Fitting an antibody to a Flammeovirga four-helix bundle protein

The antibody Fv in this tutorial covers a mostly helical surface of a four-helix bundle protein from Flammeovirga. That surface is acidic at one end, with aromatic side chains and lysines toward the other.

Target sequence: MEEVVETFWKNELKKDFPEHEKTLNHLFETLDHILDLARDYYLCKHQIRILERREKEELCNQYQETLDELHNELSYFIKKYSNQINYKSK

Starting antibody: VH: EVKLVESGGGLVQPGGSLRLSCATSGFTFSDYAMAWVRQPPGKALEWLAFIGSKNLLFTTDYSASVKGRFTISRDNSQSILYLQMNTLRAEDSATYYCARVVERSFYLDYWGQGTLVTVSA VL: QVLMTQTPLSLPVSLGDQASISCRSSQSLVNALGINLLEWYLQKPGQSPKLLIYKASNRYSGVPDRFSGSGSGTDFTLKISRVEAEDLGVYYCFQGYYLEGTFGGGTKLEIK

Computed backbone of the complex, before any changes:
């Protein structure tokens, strides 16, 4: 059951980082922290969708700022380990 | 009140070593990434090194100009940032600033006053 | 390595003039969410740098509204609508989006 939910978080994250699937698959296997970030990113996006439907614009904007920060953290790890993967495969 | 205070600058010969410190206060140190930036006299700012927050697992990144010679580190219990500078060259002469990186956003919101490093025979 | 090119290198103005400073990045600074990760800093004579603008157009706390940032992708502009004496100094653009952060070469805003 948790594995099904984790697969869902991983797949939702790949939609926002589509050119980085190989790096993300590697990170999910090697860095537990990335799965925590994927969960938090998905939950934040889910909360934004709820707040948009309820027309709570001010609170929605606060969650959007959190999403931006989570995206920056994910981007950092993707960039840091993309060079490592590409370098090794040469 | 956020405060960053650099120390440890001075005169050193080429090939020598120096350790800079940045004493921090007024915020939860481990929640923030930190950076070192230098400025040679009359020249532009140059980003040198980055160390991540707890959320970034304290990972480090370096500019190509100092990679392999400089080491950024942090003491989270004392709230002190360090820059170990080895194999110093004349072109390393500059004012060295520490800066706080806003945790998840990567911009430099607070800077120290700087400490001067002079590398001269 | 991302190169950041600022123009002009020196910008002489009279007080009250509008000033415009350009920054060009060798690589795109827009992330997948459409956010441009470009910052502007001011270093006044004898002082440490201070943050003015983040995410290309957001004024940092306490920054006067005569400062405005614009641009997207690789081309960015900082405008000062009415230059005051306290605005004099060197302006730097900066990117921290890539692993190696890079500053532009600086633009000195000075009195004619």
């Amino acid at each position: 059951m948790e594995e099904v939910v984790e697969t869902f978080w991983k797949n939702e994250l790949k939609k926002d980082f589509p050119e980085h699937e190989k790096t993300l698959n590697h990170l999910f296997e090697t860095l537990d922290h990335i799965l925590d970030l994927a969960r938090d990113y998905y939950l934040c996006k889910h909360q934004i969708r709820i707040l948009e439907r309820r027309e709570k614009e001010e609170l929605c904007n606060q969650y959007q700022e959190t999403l931006d920060e989570l995206h920056n953290e994910l981007s950092y790890f993707i960039k840091k380990y993309s060079n490592q993967i590409n370098y090794k495969s040469k | 009140e956020v405060k960053l205070v650099e120390s440890g600058g001075g005169l050193v010969q080429p090939g020598g070593s120096l350790r800079l410190s940045c004493a921090t206060s007024g915020f939860t140190f481990s929640d923030y990434a930190m950076a070192w930036v230098r400025q040679p006299p009359g020249k532009a700012l140059e980003w040198l090194a980055f160390i991540g927050s707890k959320n970034l697992l304290f990972t480090t990144d370096y500019s190509a100009s100092v990679k392999g010679r400089f080491t950024i580190s942090r003491d989270n219990s004392q709230s002190i940032l360090y820059l170990q500078m080895n194999t110093l060259r004349a072109e390393d002469s500059a004012t060295y600033y520490c800066a706080r990186v806003v945790e998840r956003s990567f911009y430099l919101d607070y800077w120290g006053q700087g400490t001067l490093v002079t590398v001269s025979a | 390595q991302v190169l950041m090119t600022q123009t002009p290198l020196s910008l002489p103005v009279s007080l009250g003039d509008q000033a415009s400073i350009s920054c060009r990045s060798s690589q795109s600074l827009v992330n997948a969410l459409g956010i441009n990760l470009l910052e502007w800093y001011l270093q006044k004579p004898g002082q440490s740098p201070k943050l003015l603008i983040y995410k290309a157009s957001n004024r940092y706390s306490g920054v006067p509204d005569r400062f405005s940032g614009s641009g997207s992708g690789t081309d960015f502009t900082l405008k000062i609508s009415r230059v005051e004496a306290e605005d004099l100094g060197v302006y730097y653009c900066f990117q921290g989006y890539y692993l190696e952060g890079t500053f532009g070469g600086g633009t000195k805003l000075e009195i004619k």

All structures and binding effects here are computed estimates that experiments would have to confirm. Numbering is sequential along each chain. Antibody residues are marked VH or VL, and unmarked residues belong to the target. Each round alters the parent, the best design so far, which stays in place unless a variant improves on it.

What happens with VH F50Y and VH R104N? VH Phe50 rests on Tyr76, while VH Arg104 touches Glu69, forms a salt bridge with Glu73 and makes a backbone hydrogen bond to Asn72. Predicted binding is greatly reduced. No reliable pose emerges, though losing a positive charge beside acidic residues may contribute.

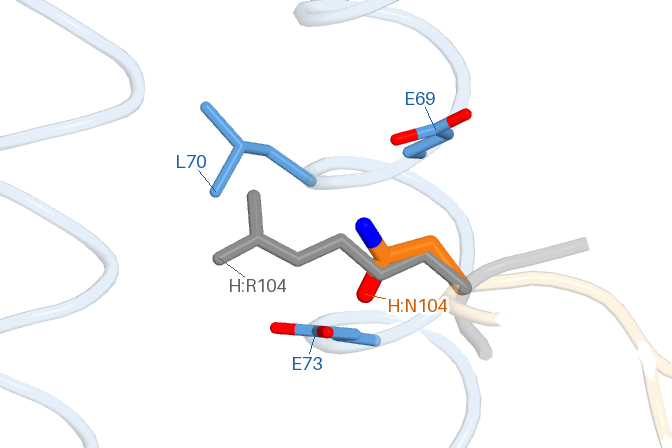
VH R104N, overlaid on the parent's pose, is shown with the old side chain gray, the new one orange and target Glu69, Leu70 and Glu73 blue. These views use one predicted model apiece and draw its polar contacts as dashes; the text counts only contacts that most of the models share.

How do VH L57F and VL Y97M fare? The leucine sits against Leu31, His33 and Phe77, and the tyrosine against Lys79. Computed binding goes down sharply. The variant cannot be placed with confidence, so crowding by the larger phenylalanine is only a guess.

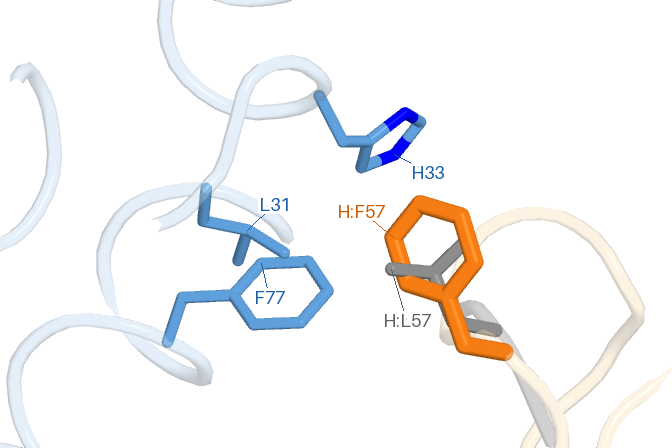
VH L57F is overlaid on the parent's pose near target Leu31, His33 and Phe77.

What about VH L56I with VL L99G? VH Leu56 contacts Glu73, Tyr76 and Phe77, and VL Leu99 contacts Tyr76, Lys79 and Lys80. This variant is far less likely to bind, by the model. Its pose is uncertain, but reshaping one leucine and removing the other could loosen the packing around Tyr76.

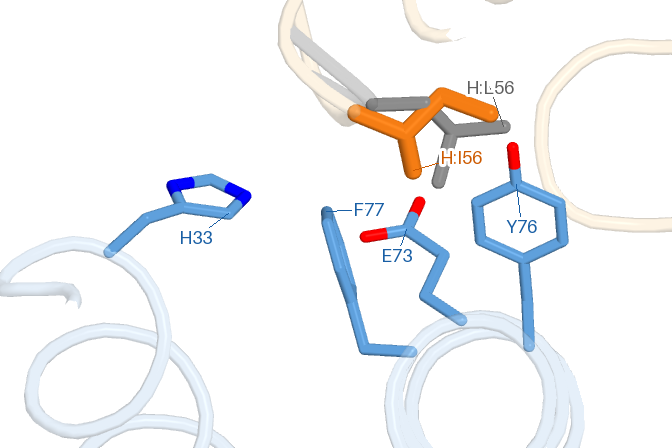
VH L56I appears with target His33, Glu73, Tyr76 and Phe77.

What follows from VL I35N and VL Y97F, whose original side chains lie against Asp68 and Lys79, respectively? Predicted binding is essentially unchanged. The asparagine only grazes Asp68, while the phenylalanine packs against Lys79 and makes a backbone hydrogen bond to it, suggesting that the tyrosine hydroxyl is dispensable.

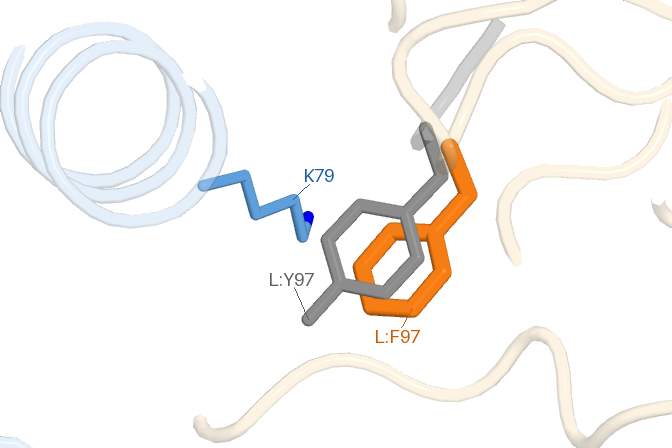
VL Y97F is shown beside target Lys79.

How does VH L56H with VL I35V compare? The leucine meets Glu73, Tyr76 and Phe77, and the isoleucine meets Asp68. Computed binding goes down. Histidine keeps Glu73 and Tyr76 but loses Phe77, and the shorter valine hardly reaches Asp68, so thinner packing at either site may be responsible.

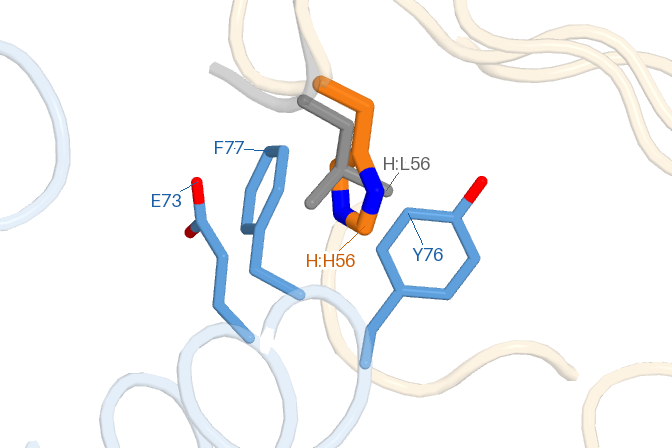
VH L56H appears with target Glu73, Tyr76 and Phe77.

What if VH E103I accompanies VL I35N? The glutamate has no lasting target contact, and VL Ile35 leans on Asp68. Predicted binding is improved, and both replacements enter the parent. VH Ile103 packs against Glu69 and makes a backbone hydrogen bond to Asn72, VL Asn35 hydrogen-bonds to Asp68, and VH Arg104 now reaches Glu65. Removing a negative charge near this acidic patch plausibly eases repulsion, although neither replacement is tested alone.

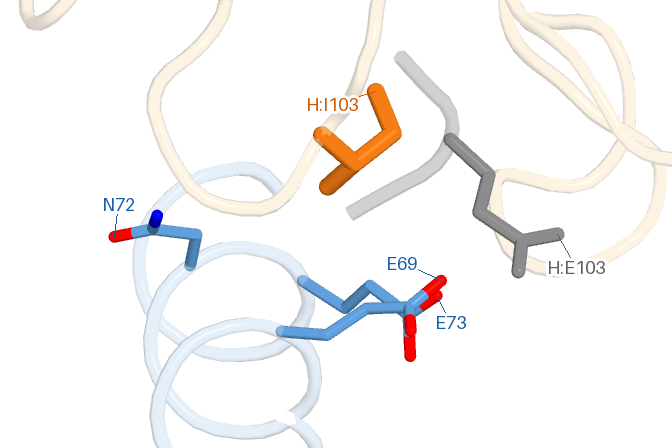
VH E103I is shown near target Glu69, Asn72 and Glu73, with the old antibody overlaid on the new pose.

Where do VH L56W and VL A32F lead? The leucine lies against Glu73, Tyr76 and Phe77, while the alanine just brushes Asp16 and His71. By the model, the result is much less likely to bind. Tryptophan gains Asn72 and a hydrogen bond to Glu73 but loses Phe77, and phenylalanine settles against Asp16 and His71. The added contacts do not explain the drop, though the bulky rings may fit poorly.

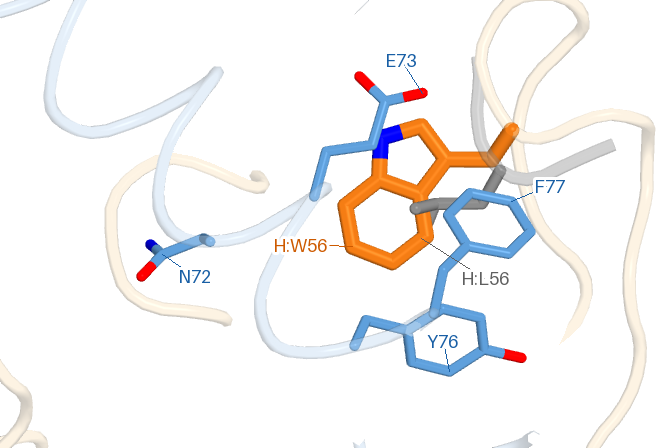
VH L56W appears with target Asn72, Glu73, Tyr76 and Phe77.

What comes of VH L56G with VL L33I? The first leucine touches Glu73, Tyr76 and Phe77, and the second Leu67 and His71. Predicted binding is greatly reduced. There is no dependable pose to inspect, but glycine would remove packing surface, and isoleucine's branch near the backbone might fit awkwardly.

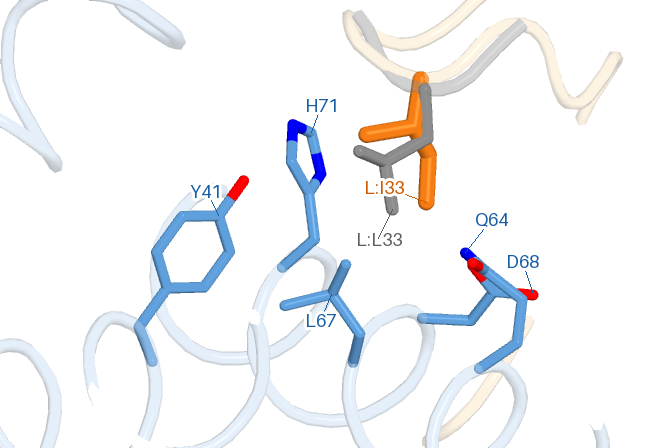
VL L33I is shown with target Tyr41, Gln64, Leu67, Asp68 and His71.

And VH L57G with VL L33F? VH Leu57 nestles among Leu31, His33 and Phe77, while VL Leu33 covers Leu67 and His71. Computed binding goes down steeply. Phenylalanine keeps its predecessor's partners, whereas glycine retains only a faint touch on Phe77. Lost hydrophobic packing is a likely contributor.

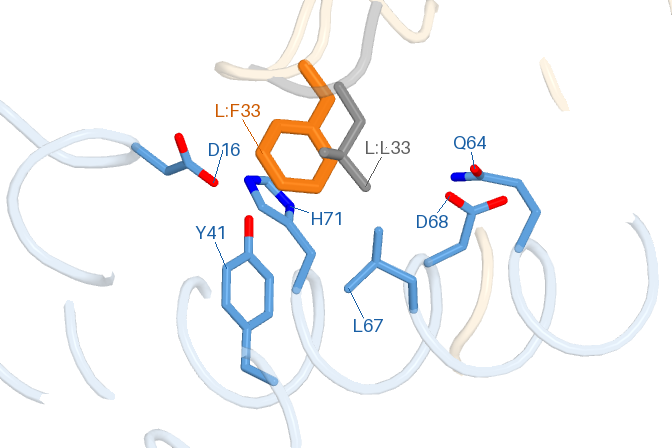
VL L33F appears with target Asp16, Tyr41, Gln64, Leu67, Asp68 and His71.

What do VH R104S and VL Y97F do together? In this parent, the arginine touches Glu65 and Glu69 and bonds to Asn72 through the backbone, with no salt bridge to Glu73. The tyrosine has packing and a backbone hydrogen bond with Lys79. Computed binding goes up, so both are carried forward. Serine keeps Glu69 and Asn72, hydrogen-bonds to Glu65 and touches Asp68, while phenylalanine preserves the Lys79 contacts. VL Lys55 gains a salt bridge to Glu65, perhaps because the small serine leaves it room.

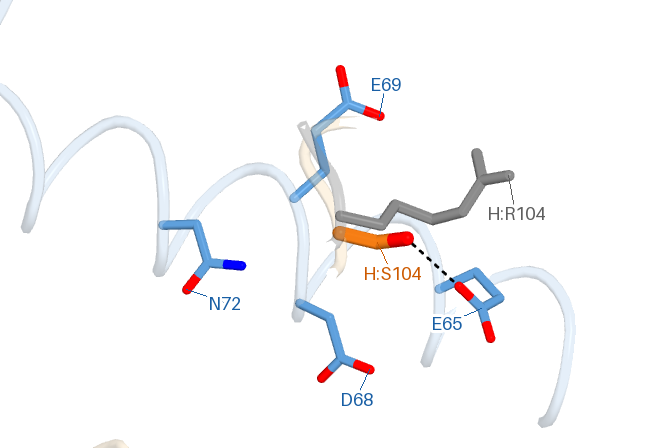
VH R104S is shown with target Glu65, Asp68, Glu69 and Asn72.

How about VH N55K with VL L37T? The asparagine touches Glu73 and makes a backbone hydrogen bond to His33, and the leucine skims Asn72. Predicted binding is reduced. Lysine adds a salt bridge to Glu73 and VH Phe106 gains Tyr76, but threonine makes no stable contact. Hydrogen bonds from VL Asn31 to Asn72 and VL Asn35 to Asp68 disappear, as does VH Ser104's contact with Glu69. These losses may outweigh the gains.

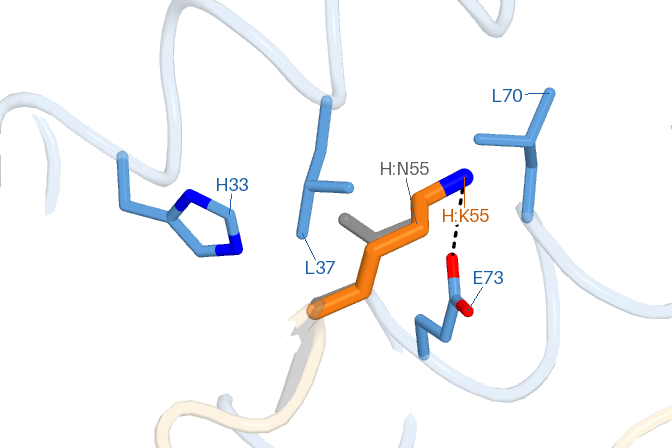
VH N55K appears with target His33, Leu37, Leu70 and Glu73.

What results from VH L56F and VH T59F? The leucine contacts Glu73, Tyr76 and Phe77, and the threonine hydrogen-bonds to Tyr76. The variant is far less likely to bind, by the model. VH Phe56 loses Phe77, and VH Phe59 lies against Tyr76, Phe77 and Lys80 without the hydrogen bond. VH Asn55 and VH Ser104 also lose packing on acidic residues, suggesting that the rings shift the wider interface.

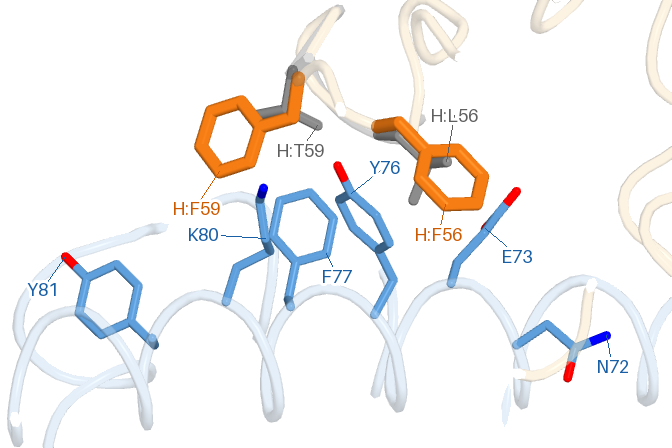
VH L56F and VH T59F are shown with target Asn72, Glu73, Tyr76, Phe77, Lys80 and Tyr81.

What if VH L56F is paired with VH N55Y instead? Besides the same leucine, this replaces the asparagine that meets His33 and Glu73. Computed binding goes down sharply. The pose is unresolved, so crowding by neighboring rings remains conjecture.

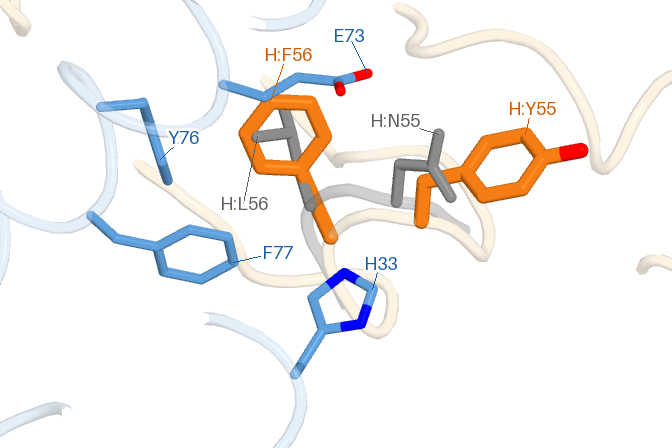
VH N55Y and VH L56F are overlaid on the parent's pose near target His33, Glu73, Tyr76 and Phe77.

How do VH T59E and VL A32G fare? The threonine packs against Tyr76 and hydrogen-bonds to it, while the alanine scarcely meets His71. This design is more likely to bind, by the model, and becomes the parent. Glutamate gives up the hydrogen bond but lies against Tyr76 and Lys80, and glycine still only grazes His71. Attraction to Lys80 may help, although no salt bridge appears and glycine's share is unknown.

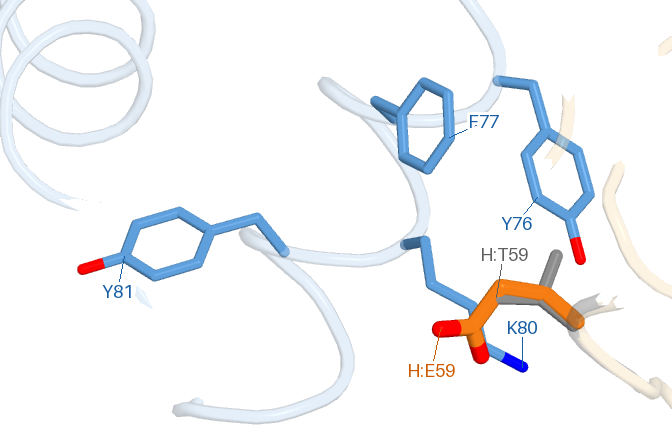
VH T59E appears with target Tyr76, Phe77, Lys80 and Tyr81.

What about VH A33S and VL V30L, where neither original residue steadily touches the target? Predicted binding is about the same, and the parent stays. Neither newcomer makes a lasting contact. VH Ile103 and VH Ser104 lose their packing against Glu69, which hints that it is not essential.

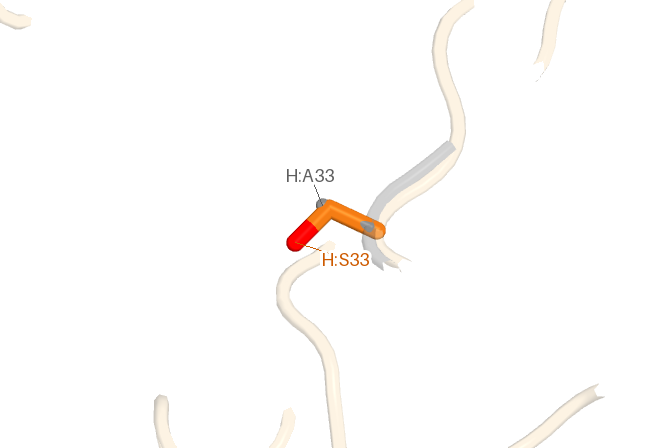
VH A33S is shown, with no target residue close enough to draw.

The best design carries VH T59E, E103I and R104S with VL A32G, I35N and Y97F. Its predicted binding is greatly improved over the start, and its interface is modelled with confidence.

Final antibody: VH: EVKLVESGGGLVQPGGSLRLSCATSGFTFSDYAMAWVRQPPGKALEWLAFIGSKNLLFETDYSASVKGRFTISRDNSQSILYLQMNTLRAEDSATYYCARVVISSFYLDYWGQGTLVTVSA VL: QVLMTQTPLSLPVSLGDQASISCRSSQSLVNGLGNNLLEWYLQKPGQSPKLLIYKASNRYSGVPDRFSGSGSGTDFTLKISRVEAEDLGVYYCFQGFYLEGTFGGGTKLEIK

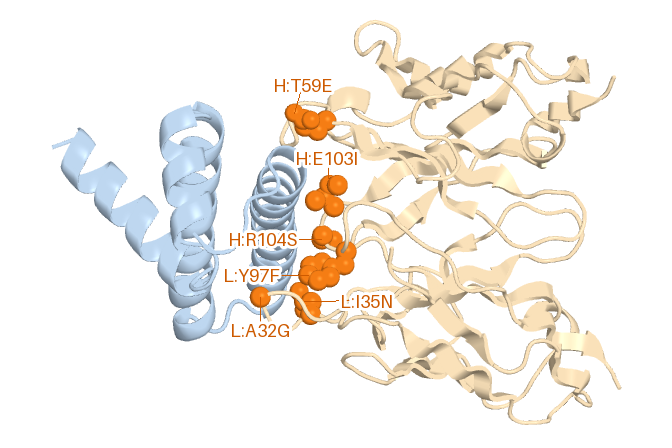
The final complex has the target in pale blue, the antibody in pale orange and the side chains that differ from the start as orange spheres.

At the acidic end of the target, the predictions favor uncharged VH Ile103 and small, polar VH Ser104, both making backbone hydrogen bonds to Asn72. Polar VL Asn31 and VL Asn35 bond to Asn72 and Asp68, respectively, while positive VL Lys55 pairs with Glu65 and Asp68. At the other end, they favor acidic VH Glu59 and VH Asp61 near Lys80, an aromatic ring at VL 97 against Lys79, and hydrophobic VH Phe50 against Tyr76.

They also favor keeping the leucines: VH Leu56 and VL Leu99 around Tyr76, VH Leu57 against Leu31, His33 and Phe77, and VL Leu33 against Leu67 and His71. Replacements come in pairs, so individual blame is uncertain, but every variant altering one of these has reduced predicted binding. On that evidence, avoid swapping them for glycine, isoleucine or an aromatic ring.